# Tuning a minibinder against a PCI domain-containing protein

The target is a PCI domain-containing protein from Pentapetalae.

Target sequence: MDMHIELYYCRFEAFKILAKNYLNLDSHLLLGEIETLLEETNMTPADVAENLMVKDGVDGSLKGLIRALEQMKLNQHSDEQEKEINK

Starting binder: SREKEEFIKFLEMLINMVEDIMKLEGDDWKEGVSMLIELVKHKKRKLPGYSEDFDRIINAAIEAYNSDDKDAQKFLRKLKKILEEILEEV

Predicted complex (target, then binder):
Amino acid sequence: MDMHIELYYCRFEAFKILAKNYLNLDSHLLLGEIETLLEETNMTPADVAENLMVKDGVDGSLKGLIRALEQMKLNQHSDEQEKEINK
Amino acid sequence: SREKEEFIKFLEMLINMVEDIMKLEGDDWKEGVSMLIELVKHKKRKLPGYSEDFDRIINAAIEAYNSDDKDAQKFLRKLKKILEEILEEV
């Protein structure tokens, strides 16, 4: 076992670098919402990058990412409910 | 080839990302390096013909990730240099 690199999930500082490189973006109204969603979900940087590569303009790409993050959060909630029922 | 062009574009993006990571304050650069490692591992699976180059990049990035904050700039410059050397060879 070589080394344990902590968490492969994208957090906000990494996301900002991705947004700069893929969207040429330094600031945006939606970044605060994305920061919160990234803390509540576990999306990899590669998956975030794929969402940012969708060619719907900056707003479309960011809204698409938000939708993907919200779906992940909903799936986590459904899984937790299923576990409680199957106790 | 398309794979070679994809590899070159990816290297150019990684060089820009290392430069951005070098501008981060505090411990935030570790988060940036961790992200870079994940992106490279993911791309390695898609472009297996460049696996040796990707492993060289991953090893340099892991070395940077494990460095103390006072040495971070040194290892990030080394990572950038390795990326530039690979780009020249392509």

Every structure and outcome here was computed rather than measured.

Round 1. D28R/E38Y changed two acids on the binder's second helix. D28 sat against the target's like-charged E13, while E38 touched P45 and hydrogen-bonded to the A46 backbone. The pair was a large loss for predicted binding. R28 formed a salt bridge with E13, but Y38 turned toward the target's I5 and L7, and the bridge from binder K46 to target E50 disappeared. Those lost anchors may have outweighed the new charge pair.

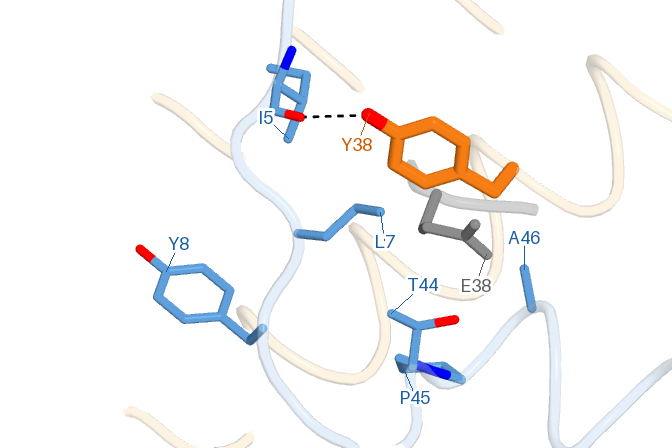
E38Y near target I5, L7, P45 and A46, with the old side chain gray, the new one orange and target residues blue. Throughout, dashed lines are the polar contacts of just the one model drawn; the text counts only contacts that most of the models share.

Round 2. In K23Y/E31I, first-helix K23 lay near the target's like-charged K20, and second-helix E31 touched R11 and hydrogen-bonded to the backbone of E13 and A14. The modelled interface came out far worse than the parent's. No reliable binding arrangement emerged, perhaps because isoleucine's side chain cannot accept hydrogen bonds.

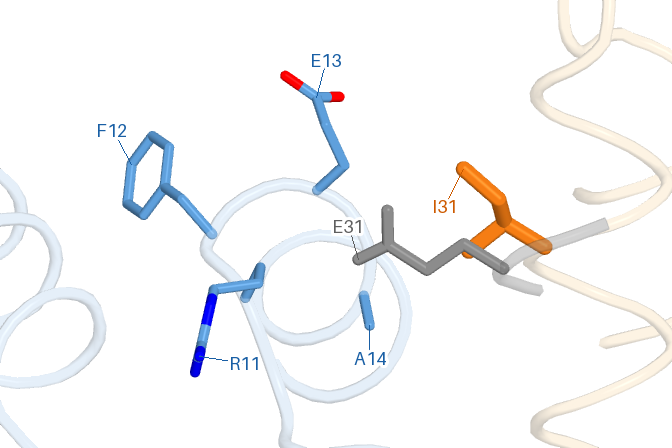
E31I beside target R11, E13 and A14.

Round 3. D20Q/D28H removed two negative charges. First-helix D20 had a salt bridge to target K20 and contacts with I17 and N21, while D28 faced E13. This variant was predicted to bind more tightly and became the parent. Q20 gave up the bridge but still touched I17 and hydrogen-bonded to N21, and H28 rested on E13. Binder K23 also no longer crowded K20, so reduced repulsion is a plausible explanation.

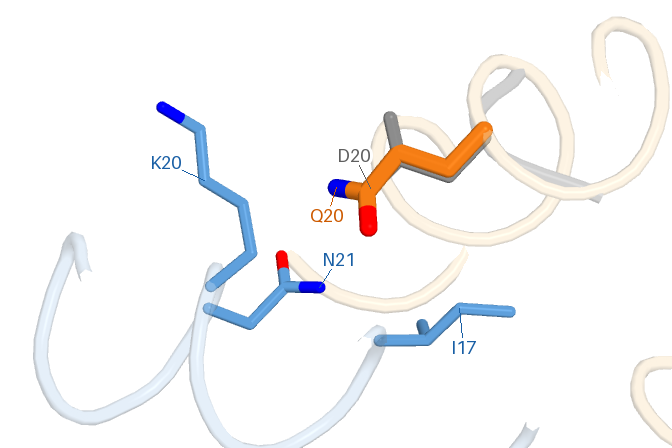
D20Q beside target I17, K20 and N21.

Round 4. E38H/I62K replaced the glutamate at target P45 and A46, along with a third-helix isoleucine that had no consistent target contact in this parent. The result was a looser binder in the model. H38 lay against T44, P45 and A46, K62 grazed I5, and binder K41 gained a salt bridge to target E6. These contacts do not explain the decline.

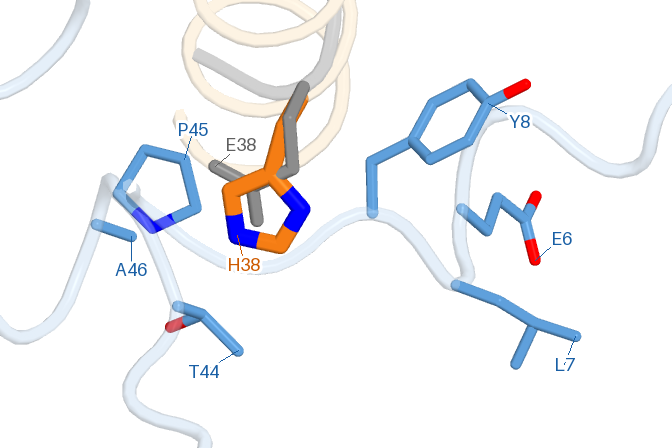
E38H near target T44, P45 and A46.

Round 5. M35A/Y65F trimmed second-helix M35, which nestled among target A14, I17, L18 and P45, and third-helix Y65, which brushed E6. Predicted binding suffered. F65 reached L7, but A35 kept only P45, and binder E31 lost its hydrogen bonds to the target backbone. Alanine was probably too small to fill that hydrophobic patch.

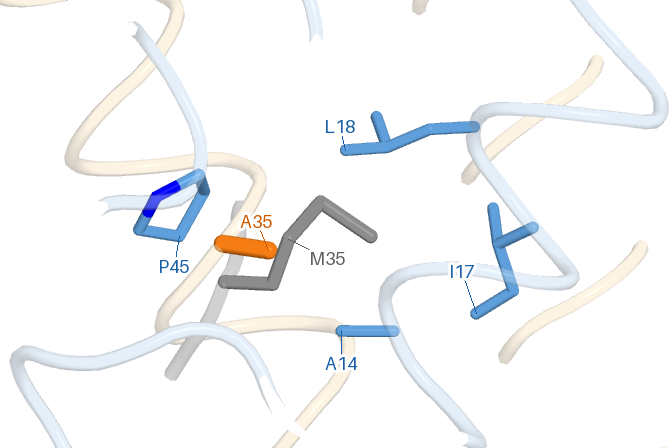
M35A among target A14, I17, L18 and P45.

Round 6. I21V/S34N/Y65F changed one lightly engaged residue on each helix: I21 brushed target I17, S34 brushed L7 and Y65 brushed E6. The computed interface improved, and all three substitutions were carried forward. V21 stayed peripheral, while N34 touched L7 and Y8 and hydrogen-bonded to the L7 backbone. F65 settled against L7. Asparagine's longer reach and phenylalanine's nonpolar ring may both suit this target loop, though neither was tested alone.

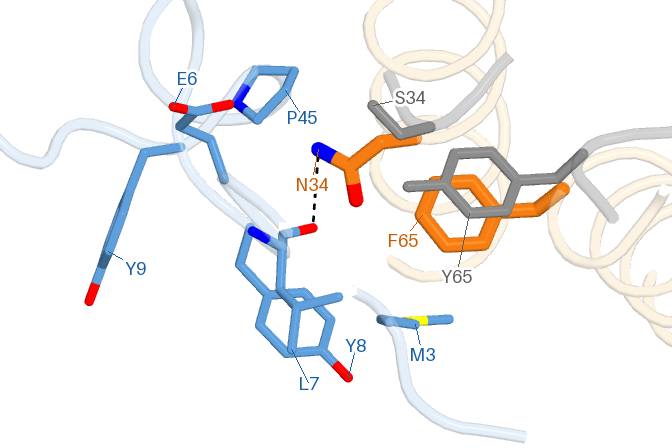
S34N and Y65F around target E6, L7 and Y8.

Round 7. E31W/E38L made two second-helix acids hydrophobic. E31 held the target backbone at E13 and A14, and E38 touched Y8 and P45. The variant was expected to bind far less tightly than the parent. L38 kept both neighbors, but W31 touched only E6. Losing the backbone hydrogen bonds was the likelier problem.

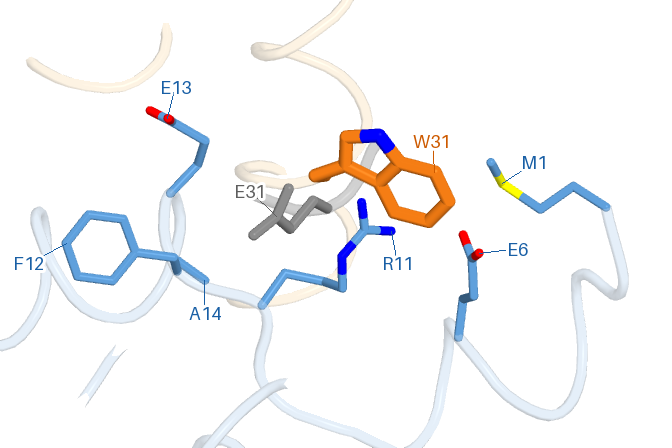
E31W near target E6, R11, E13 and A14.

Round 8. N16T/M17Y altered the first helix, where N16 skimmed target N21 and M17 fitted against I17, L18 and N21. What resulted was a much weaker predicted binder, with no dependable placement on the target. A rigid tyrosine ring may not fit where flexible methionine did.

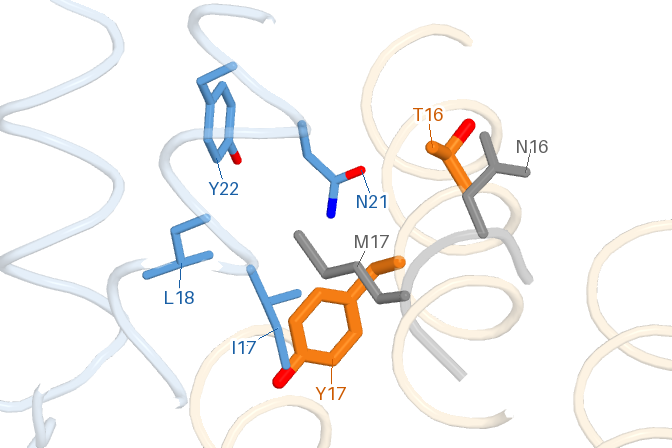
M17Y and N16T near target I17, L18 and N21.

Round 9. L24K/M35D put charges in place of loop residue L24, which touched target E13 and I17, and M35, which covered the patch around L18. This was a heavy loss for modelled binding, and the binder's position became uncertain. Burying aspartate among nonpolar side chains would be costly, consistent with the need for hydrophobic bulk suggested by round 5.

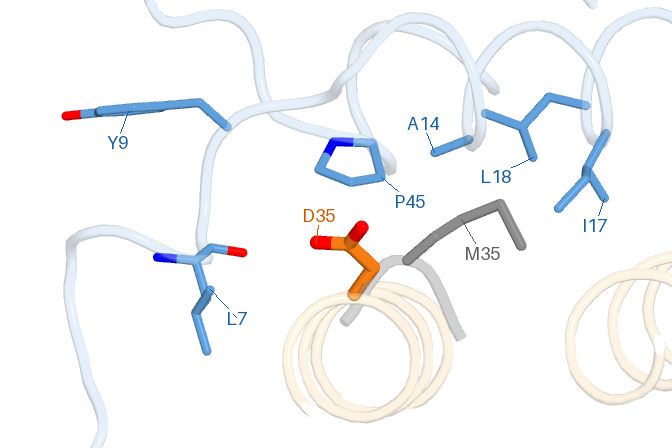
M35D facing target A14, I17, L18 and P45.

Round 10. V21T/E38H changed a valine at the edge of target I17 and the glutamate against Y8 and P45. The predicted interface was better, making this the new parent. T21 remained marginal, while H38 touched L7, T44 and P45 and hydrogen-bonded to the Y8 backbone. The backbones of binder K30 and E31 also bonded to Y8, although E31 lost its bond to A14. This network plausibly explains the gain. E38H had fared differently in round 4, so its value may depend on accompanying residues such as N34.

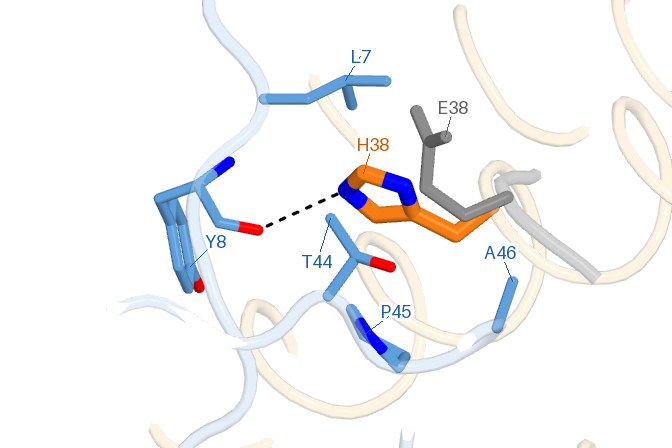
E38H among target L7, Y8, T44 and P45.

Round 11. L24E/N34K replaced the loop leucine against target E13 and the asparagine now hydrogen-bonded to the Y8 backbone. Binding was predicted to be far weaker, and no trustworthy complex formed. Glutamate may have been repelled by E13, while lysine may have been too long to preserve the Y8 bond.

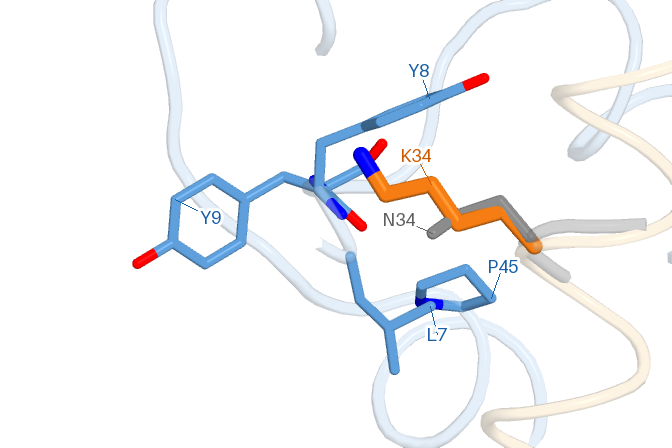
N34K near target L7, Y8 and Y9, with the variant overlaid on the parent's pose.

Round 12. Q20E/N34E turned two amides into acids. Q20 hydrogen-bonded to target N21, and N34 to Y8. The modelled binder was much looser than its parent. E20 touched I17 and K20 without the N21 bond, E34 shifted to I5, and the binder's K30 and E31 lost their bonds to Y8. Unlike an amide, a carboxylate cannot donate a hydrogen bond, which may matter at both sites.

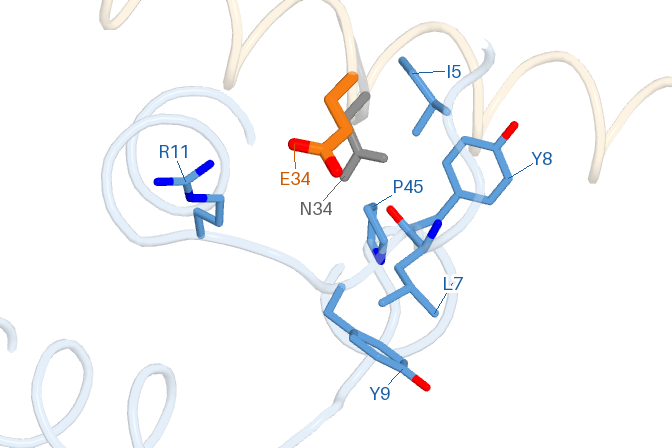
N34E near target I5, L7 and Y8.

Round 13. E31K/K46E/F65N affected three anchors: E31 at target Y8, R11 and E13, second-helix K46 in its salt bridge with E50, and F65 against I5 and Y8. Predicted binding fell sharply, leaving no credible docked arrangement. Both charge reversals could have put like charges together, at R11 and E50, and asparagine offered little nonpolar surface.

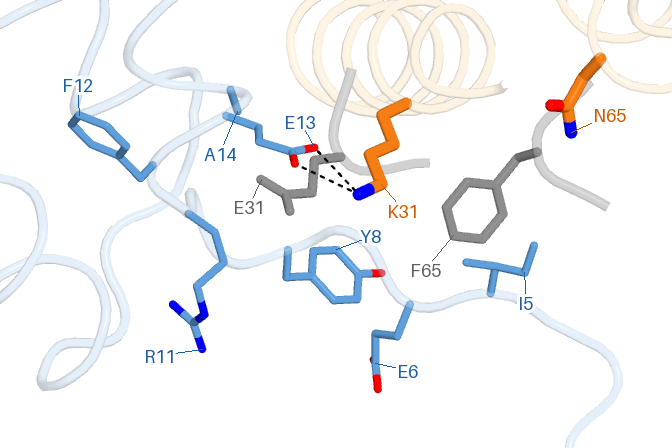
E31K and F65N near target I5, Y8, R11 and E13.

Round 14. H28E/N34G/H38Q ran along the second helix, where H28 touched target E13 and both N34 and H38 bonded to the Y8 backbone. The computed interface was worse than the parent's. E28 brought back the like-charge contact with E13, G34 only grazed E6 and L7, and Q38 bonded to the L7 backbone instead. Repulsion and the unravelling of the Y8 network probably both contributed.

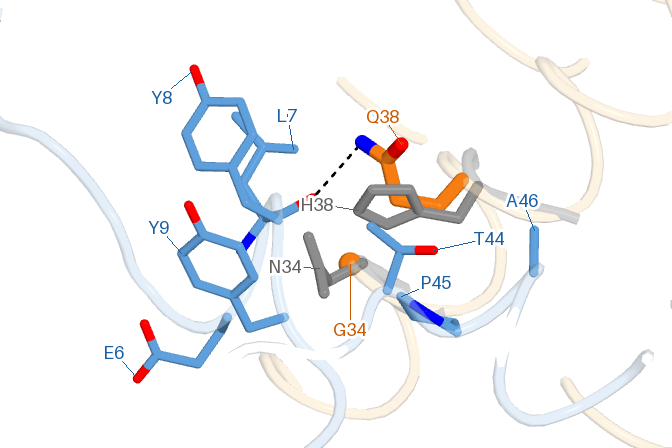
H38Q and N34G around target L7, Y8 and P45.

Round 15. E31D/M35I made conservative changes to the glutamate at target R11 and E13 and the methionine on the hydrophobic patch. The variant was expected to bind much less tightly. D31 hydrogen-bonded to Y8 but lost R11 and the E13 backbone bond. I35 kept methionine's neighbors, though binder L39 slipped off target L18. Reach and shape appeared to matter even when the chemistry was preserved.

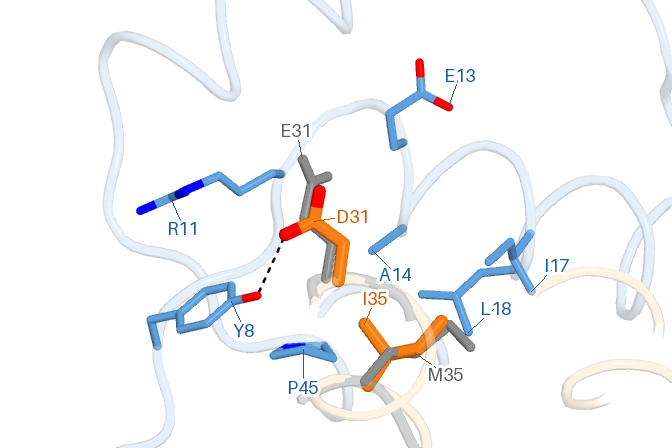
E31D and M35I near target Y8, R11, E13 and L18.

Round 16. M17L/H38L/K41I replaced M17 against target I17, L18 and N21, H38 between L7 and P45, and second-helix K41, which brushed L7. The outcome was a far looser predicted binder with no well-defined pose. Leucine's side chain could not reproduce histidine's bond to Y8, though the other substitutions may share the blame.

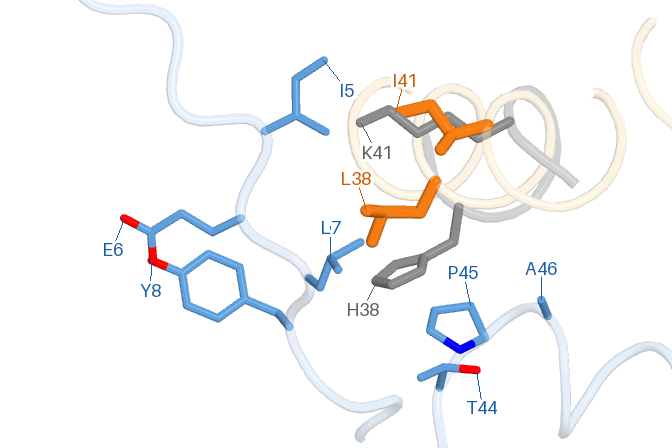
H38L and K41I near target L7, Y8 and P45.

Round 17. E31A/L39A shortened two second-helix residues: E31, which bonded to target Y8 and E13, and L39, which leaned on L18. This was a major setback for modelled binding, and the binder could not be placed with confidence. The pair likely removed a polar anchor and hydrophobic support together.

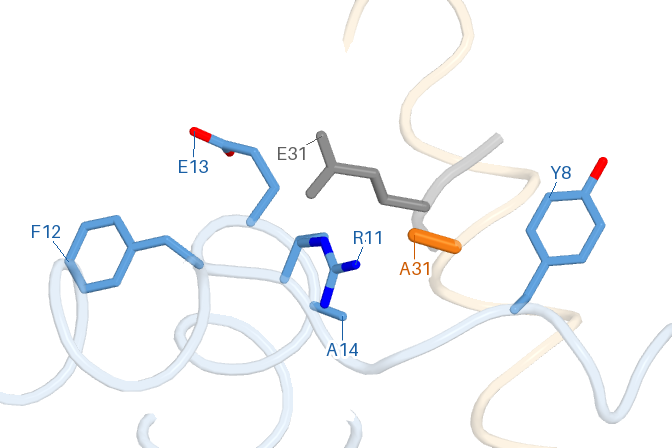
E31A beside target Y8, R11 and E13.

Round 18. E31I/K41N/F65H changed E31 at target R11 and E13, K41 at the fringe of L7, and F65 against I5 and Y8. The predicted interface was far poorer. I31 touched E13, A14 and I17 but made no hydrogen bonds, while N41 and H65 merely skimmed I5 and M3, respectively. The new nonpolar contacts apparently could not make up for the lost anchors.

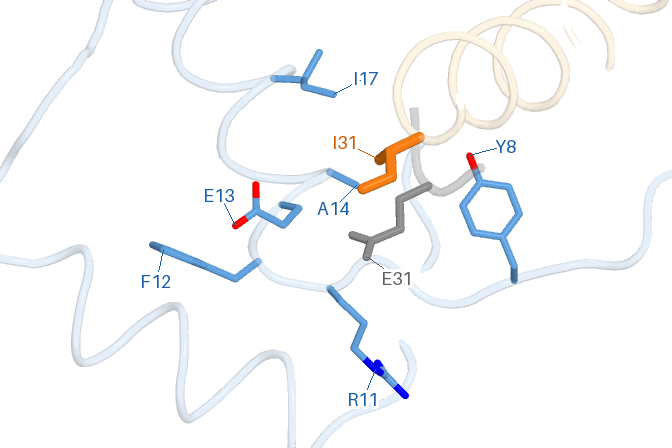
E31I near target R11, E13, A14 and I17.

The best design came from round 10 and carried D20Q/I21T/D28H/S34N/E38H/Y65F. It was predicted to bind far better than the starting design, with a confidently modelled interface.

Final binder: SREKEEFIKFLEMLINMVEQTMKLEGDHWKEGVNMLIHLVKHKKRKLPGYSEDFDRIINAAIEAFNSDDKDAQKFLRKLKKILEEILEEV

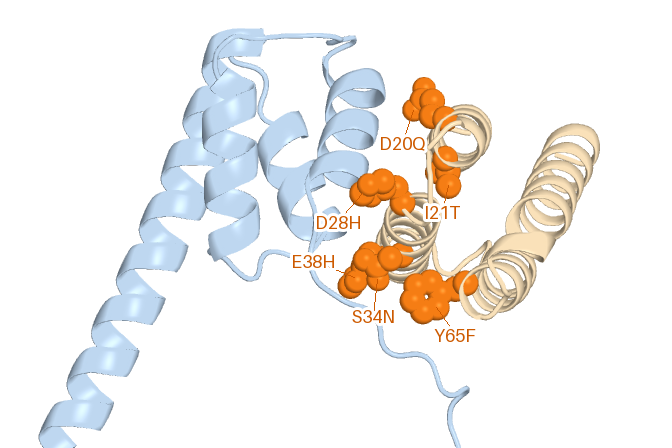
The final complex, with the target pale blue, the binder pale orange and side chains that differ from the start shown as orange spheres.

Every round combined substitutions, so preferences at single positions remain inferences. The predictions favored hydrophobic cover for the target's A14, I17, L18 and P45, supplied by methionines at binder positions 17 and 35 and leucine at 39. They also favored a full-length glutamate at 31, beside target R11 and bonded to the E13 backbone. Every variant that replaced it fared far worse.

Along the target loop around Y8, the models preferred hydrogen-bonding side chains, N34 and H38, with the nonpolar ring of F65 nearby. At the edges, the best design had a neutral amide at 20 for target N21, histidine at 28 against E13, and lysine at 46 for E50. The predictions argued against acids at 24 or 28 facing E13, small or charged residues at 35, and trading the hydrogen bonds at 31, 34 or 38 for other contacts.